# Fitting a nanobody to the helices of adenylyl-sulfate kinase

How does a binder grip a surface where opposite charges lie among small, nonpolar residues? The helical site on this Actinomycetes adenylyl-sulfate kinase poses that problem. Arginines and acidic side chains are interspersed with alanine, glycine and valine, and burying a charge without a partner is costly.

Target: MTQKPVLVVLGGLPGSGKTTLARELARATRAVHVRIDTLEQAIVQSSLAVPDAAEAGYAAGARVALDNLRLGLPVVADCVNPVRASQEGWRGVADEAGVRIVEVHVVCSDPVEHRRRVEERVADIPGHRQPTWSDVASRSLDAWPEATVVDTAGRSPAALADEVRALVG

Starting nanobody: QVQLVESGGGLVQPGRSLRLSCAASGYTPDYFLIAWYRQAPGKQRELVASITSGGRTYYADSVKGRFTISRDNGKNTVYLQMNSLKPEDTAVYYCNVYFFYYWGQGTQVTVSS

Folding the sequences together gives this model.
């Protein structure tokens, strides 16, 4: 390996456009896409019969990310990232892997468009209960000052992917 | 199962110091973050300080310059050195290994004249 991989963390509320962006970025950079929602649904739908994944999705996602970073593979982590502890946790993954981290807070600043995205969203994870607009609108996130804010309102996914790709370098 | 034991709390006068300890039992070979939280009566639990396995630290604004988090690599123990204590630091203090939400009983810190 002549160049260390980068850990990219794309965080944001449901309907912000973060997963679309994560997929575009991962495709363009050949990164491993670690989507916490996917892990959480697999856990809650398993024979463990738990009502929610609690921290298990983040725990599994962090370890998968570390394994792949240690193999020299870039990683795009895709999650809400709602609390300071999860934000610091991803920085801990990067520290453990000895790699650079790029933190992006994906938002949709147009509330009409954001609501439309949440309400018109089609589940791409079987059995995944989609949050309501009320759930999303009332959700409080801890401050994430280390992250670059990327606003998806009125912008194409391709243009946004190019912008984030430039941040990765 | 991972078990966390907090210790070192007590009653102290303003301006004095305490050192809290968090000892983890059980196996957590890649615990990316160990954190201290506190909860005052009637308030939400808040993150006070954290340290990554690589030594990167975070401090809440209310404690910067007064509190220091550190780690003893050989003993799976994390410390919170609390200097210049103020009445508003009065709370139950909890430690937690991130990605494994195990909460102990905590250790009470009371700062009063």
């Amino acid at each position: 390996m002549t160049q260390k991989p980068v850990l990219v963390v794309l965080g944001g509320l449901p309907g912000s456009g973060k997963t679309t962006l994560a997929r575009e970025l991962a495709r363009a950079t050949r990164a491993v896409h670690v989507r916490i929602d996917t892990l959480e649904q697999a856990i809650v739908q398993s024979s463990l019969a738990v009502p929610d994944a609690a921290e298990a999705g983040y725990a599994a996602g962090a370890r998968v990310a570390l394994d792949n970073l240690r193999l020299g593979l870039p990683v795009v982590a895709d999650c809400v990232n709602p609390v300071r502890a999860s934000q610091e946790g991803w920085r801990g993954v990067a520290d453990e892997a000895g790699v650079r981290i790029v933190e992006v807070h994906v938002v949709c600043s147009d509330p009409v468009e954001h609501r439309r995205r949440v309400e018109e969203r089609v589940a791409d994870i079987p059995g995944h209960r989609q949050p309501t607009w009320s759930d999303v609108a009332s959700r409080s996130l801890d401050a994430w000052p280390e992250a670059t804010v990327v606003d998806t309102a009125g912008r194409s996914p391709a243009a946004l992917a190019d912008e984030v790709r430039a941040l990765v370098g | 199962q991972v078990q966390l034991v907090e210790s070192g709390g007590g009653l102290v006068q303003p301006g004095r110091s305490l050192r809290l300890s968090c000892a983890a039992s059980g196996y957590t070979p890649d615990y990316f973050l160990i954190a201290w939280y506190r909860q005052a009566p009637g308030k939400q639990r808040e993150l006070v300080a954290s340290i990554t396995s690589g030594g990167r630290t975070y401090y809440a604004d209310s404690v910067k310059g007064r509190f220091t988090i550190s780690r003893d690599n050989g003993k799976n123990t994390v410390y919170l050195q609390m200097n210049s204590l103020k009445p508003e630091d009065t709370a139950v203090y909890y430690c937690n290994v991130y990605f494994f939400y195990y909460w102990g009983q905590g250790t009470q810190v009371t700062v009063s004249s």

Every structure and effect on binding described here comes from computation, not experiment. Numbering runs sequentially along each chain, without an antibody scheme. Each design mutates the nanobody and is compared with the current lead, initially the starting sequence.

## The CDR1 and CDR2 contacts

Q: Would D30Y be considered an affinity-maturing change?

A: No, it erodes predicted affinity. In CDR1, D30 forms a salt bridge and a backbone hydrogen bond with target R63, while lying near the like-charged target E96. The tyrosine design has no reliable pose, but this arginine-rich spot may prefer an acid.

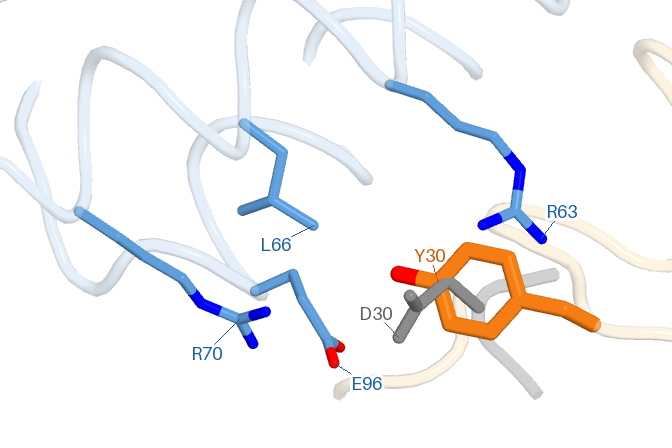
D30Y near target R63, L66, R70 and E96, with the old side chain gray, the new one orange and target residues blue. Each close-up shows one of several predicted models, with close polar atoms joined by dashes; the description keeps to bonds found in a majority of the models.

Q: Could Y58H give the binder a tighter hold?

A: No, a looser hold is predicted. The binder's Y58, in CDR2, rests against target R84 and E88. Histidine's smaller ring may cover them less well, though its placement is uncertain.

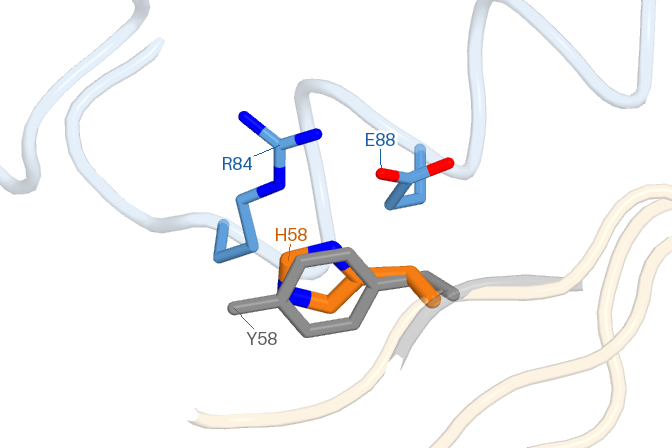
Y58H beside target R84 and E88.

Q: Can I order S53A without worrying about losing binding?

A: No, predicted binding drops sharply. S53 in CDR2 hydrogen-bonds to target E96. Alanine lacks the hydroxyl, which plausibly explains why no dependable pose emerges.

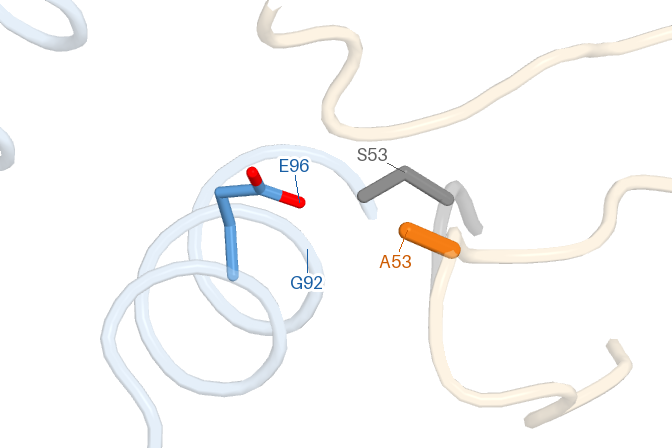
S53A with target G92 and E96.

Q: Might the R56Y variant be expected to bind more poorly?

A: Yes, much poorer binding is expected. R56 in CDR2 forms a salt bridge with target D95 and lies against target R91 despite their like charges. Tyrosine cannot be placed with confidence, and losing the bridge probably outweighs any relief from repulsion.

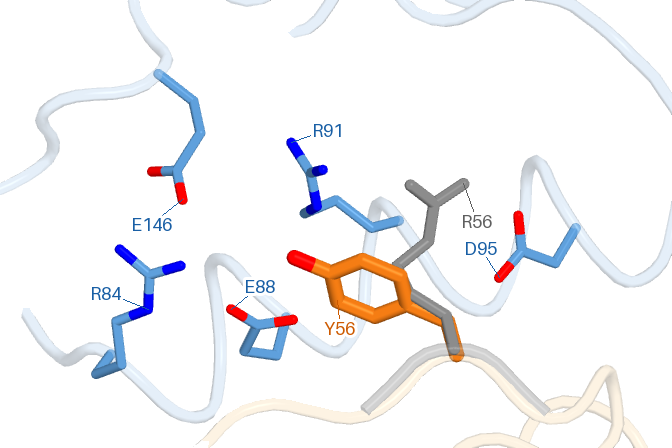
R56Y overlaid on the earlier pose, with target R84, E88, R91, D95 and E146.

Q: Say what S50G does to the interaction.

A: It greatly loosens the modelled interaction, leaving the pose uncertain. S50 in CDR2 only grazes target E88, so the contacts do not explain this. Glycine's flexibility may unsettle the binder locally.

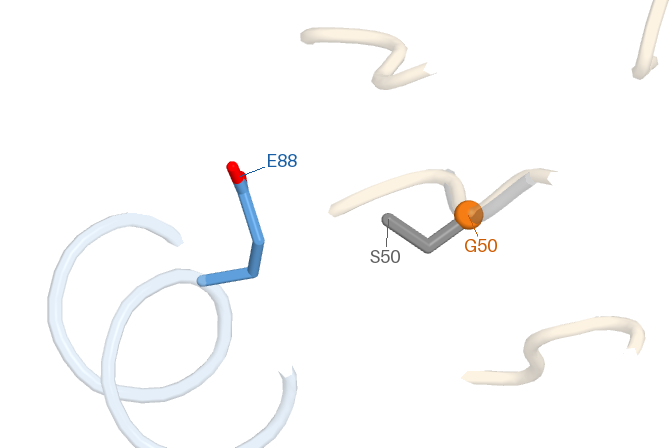
S50G overlaid on the earlier pose, near target E88.

Q: Would L33E mature affinity?

A: No, computed affinity falls steeply. L33 in CDR1 nestles against target E88. No trustworthy pose results, but glutamate would presumably replace nonpolar packing with repulsion between two acids.

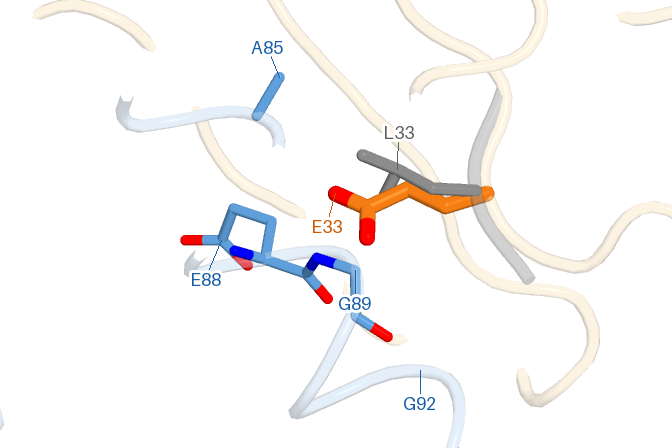
L33E overlaid on the earlier pose, with target A85, E88, G89 and G92.

Q: Could T52H tighten the hold?

A: No, the predicted hold is far looser. T52 in CDR2 sits on target G92 and hydrogen-bonds to target D95. Glycine lets a partner approach the helix closely, so histidine may be too bulky, although its geometry is unresolved.

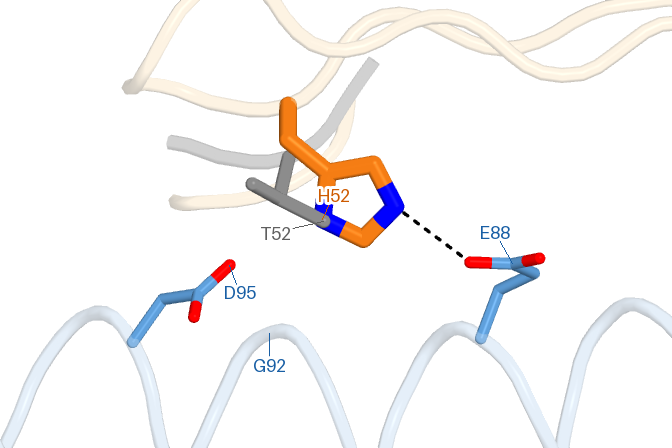
T52H among target E88, G92 and D95.

## Across the three loops

Q: Can I order F100L and count on keeping binding?

A: No, binding is predicted to drop. F100 in CDR3 leans on target R63. An aromatic face can suit arginine's flat, charged group better than leucine does, a tentative explanation since this design lacks a credible pose.

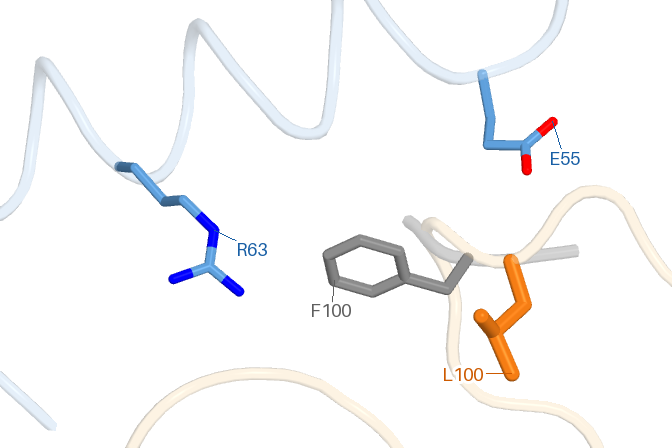
F100L with target E55 and R63.

Q: Might S53D bind more poorly?

A: Yes, far poorer binding is expected, with no settled pose. Like alanine, aspartate removes the hydroxyl that bonds to target E96, and it adds a like charge. Both results suggest a need for a hydrogen-bond donor.

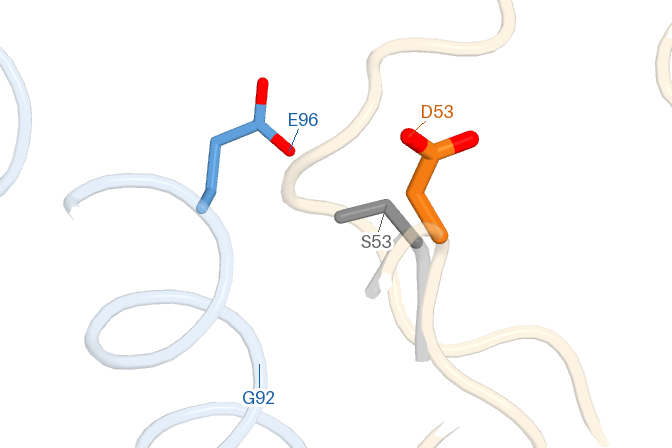
S53D overlaid on the earlier pose, with target G92 and E96.

Q: Say what F32L does to the interaction.

A: It tightens the modelled interaction, and this design becomes the current lead. F32 in CDR1 contacts target A62, R63, L66, G92, V93 and E96; leucine keeps all but A62 and L66. Binder T52 gains packing on target D95, while binder D30 loses its salt bridge to target R63, so that particular bridge appears dispensable. The smaller hydrophobe may seat more comfortably between the helices.

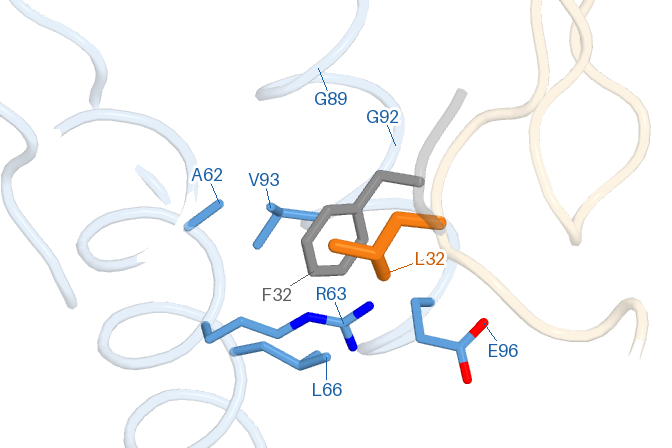
F32L among target A62, R63, L66, G89, G92, V93 and E96.

Q: Would R56E count as affinity maturation?

A: No, it severely erodes predicted affinity and yields no convincing pose. Glutamate might complement target R91, but it would face the acidic target D95, arginine's salt-bridge partner. Together with R56Y, this suggests that pairing with D95 matters more.

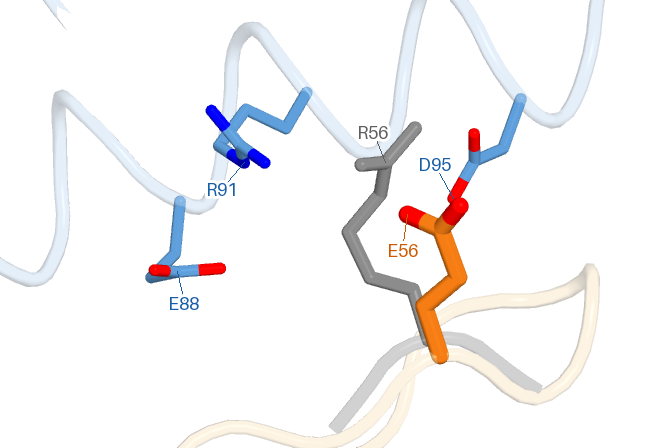
R56E overlaid on the earlier pose, with target E88, R91 and D95.

Q: Could P29E give a tighter hold?

A: Yes, a tighter hold is predicted, and P29E joins F32L in the current lead. Neither proline nor glutamate makes a lasting target contact from this CDR1 position. Elsewhere, binder L47 loses packing on target A85, and binder T52 on target D95. These contacts do not explain the gain; altered loop flexibility is one possibility.

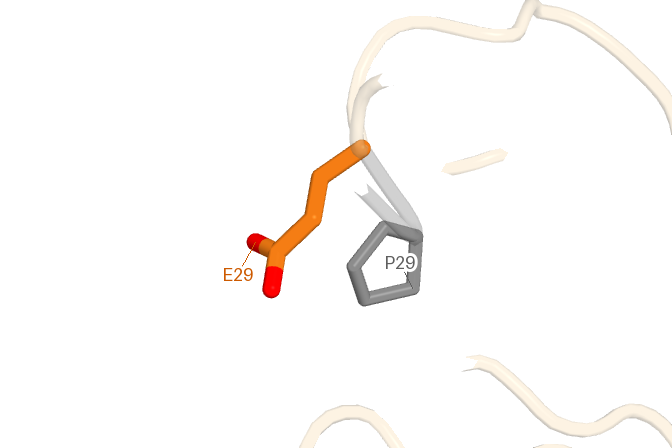
P29E, with no target residue close enough to be drawn.

Q: Can I order Y98I without risking binding?

A: No, modelled binding declines. Y98 in CDR3 spreads over target A85, S86 and G89, whereas isoleucine reaches only A85. Binder F99 picks up target S86 and binder F100 picks up target R63, but CDR1 suffers: D30 loses packing on target E96, and L32 on target R63 and V93. A broad ring seems better suited to covering these small residues.

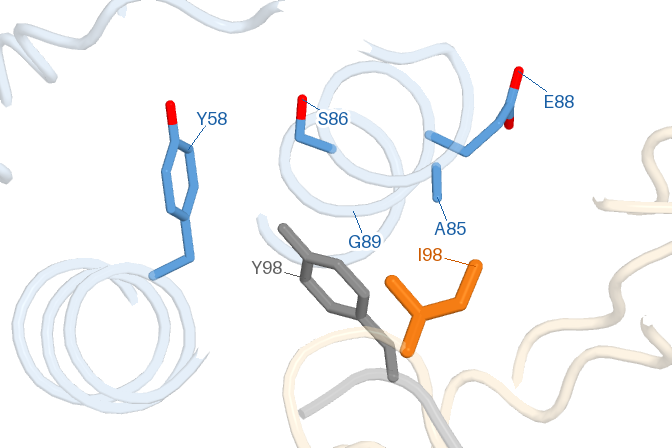
Y98I with target Y58, A85, S86, E88 and G89.

Q: Might S50Y weaken binding?

A: Yes, much weaker binding is expected, and the pose is unreliable. Serine's faint contact with target E88 offers little explanation. Since glycine also fares badly, this position may need a small side chain that still restrains the backbone.

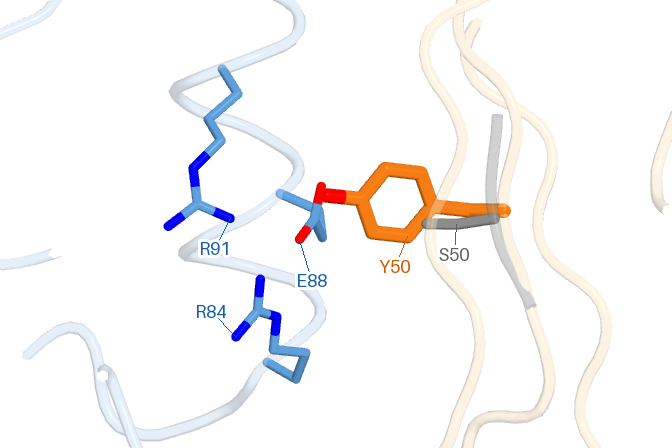
S50Y overlaid on the earlier pose, with target R84, E88 and R91.

## Around the rim of the site

Q: Say what Y101P does to the interaction.

A: It tightens the predicted interaction, and the current lead now carries F32L, P29E and Y101P. Y101 in CDR3 lies against target E55, which proline only brushes. Binder D30 gains a salt bridge to target R70, binder T52 regains packing on target D95, and binder Y98 trades target S86 for A62. Proline may shape the loop so that other residues fit better.

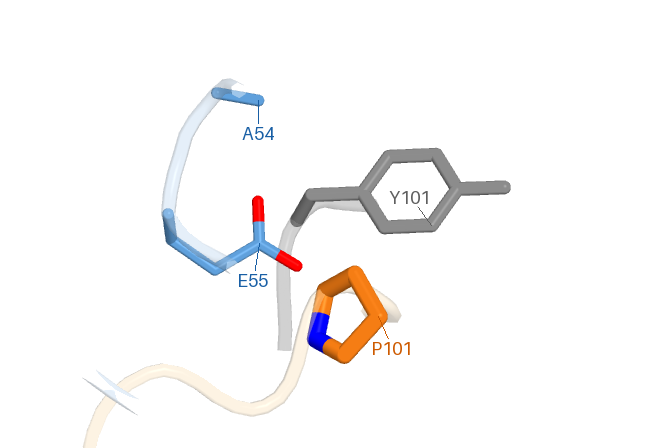
Y101P near target A54 and E55.

Q: Would G54K be an affinity-maturing change?

A: No, predicted affinity stays about flat, so the current lead keeps glycine. G54 in CDR2 scarcely reaches target D95; lysine packs against it without forming a salt bridge. In CDR3, Y98 exchanges target A62 for A85 and S86, while F99 exchanges target E55 and A85 for A62. These shifts may simply cancel.

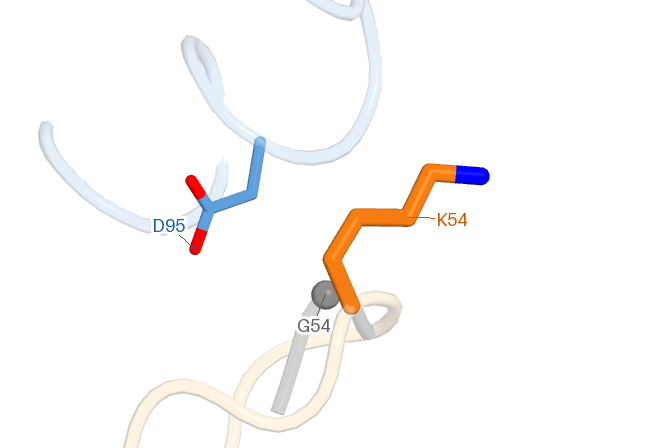
G54K beside target D95.

Q: Could D30I give the binder a tighter hold?

A: No, the computed hold is far looser, with no dependable pose. D30 now bridges to target R70, keeps its backbone hydrogen bond to target R63 and packs on target E96. Isoleucine, like tyrosine earlier, removes the negative charge, suggesting that an acid belongs near these arginines.

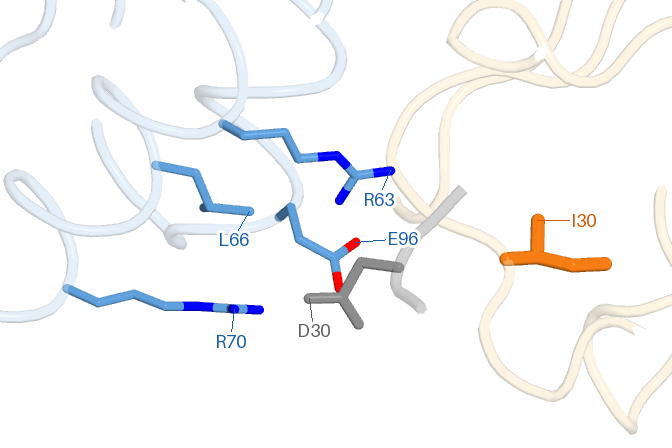
D30I overlaid on the earlier pose, with target R63, L66, R70 and E96.

## What the target wants

The best design combines P29E, F32L and Y101P. Its predicted binding is far better than that of the start, although its interface is modelled with only moderate confidence.

Best design: QVQLVESGGGLVQPGRSLRLSCAASGYTEDYLLIAWYRQAPGKQRELVASITSGGRTYYADSVKGRFTISRDNGKNTVYLQMNSLKPEDTAVYYCNVYFFPYWGQGTQVTVSS

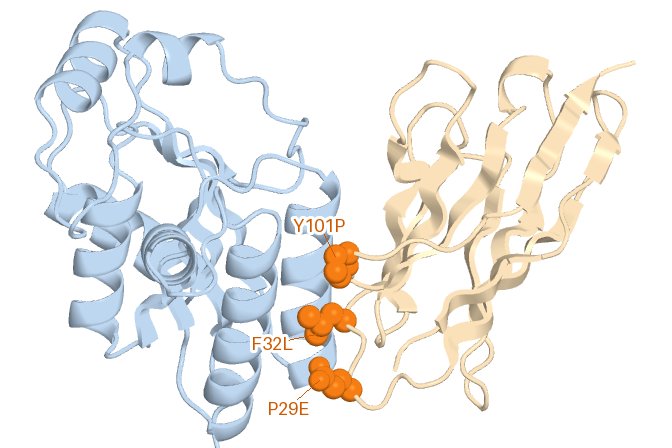
The whole final complex, with the target pale blue, the binder pale orange and side chains that differ from the start as orange spheres.

The predictions favor a CDR2 that complements target D95 and E96, with compact threonine at binder position 52, a hydroxyl at 53 and arginine at 56. In CDR1, they favor aspartate at 30 near target R63 and R70, leucine at 32 over target G92 and V93, and leucine at 33 against target E88.

Aromatic rings are preferred at binder positions 58, against target R84 and E88, and 98, over the small residues around target G89. Phenylalanine also outperforms leucine at 100 in the starting design. Binder Y27, L47 and F99 contribute modelled contacts but remain untested. Glutamate at 29 and proline at 101 appear to help indirectly.

The predictions argue against acids at binder positions 33, 53 and 56, which face target acids, and against added bulk at 50 or 52. They also discourage removing the side chain at 50, the hydroxyl at 53 or the charges at 30 and 56.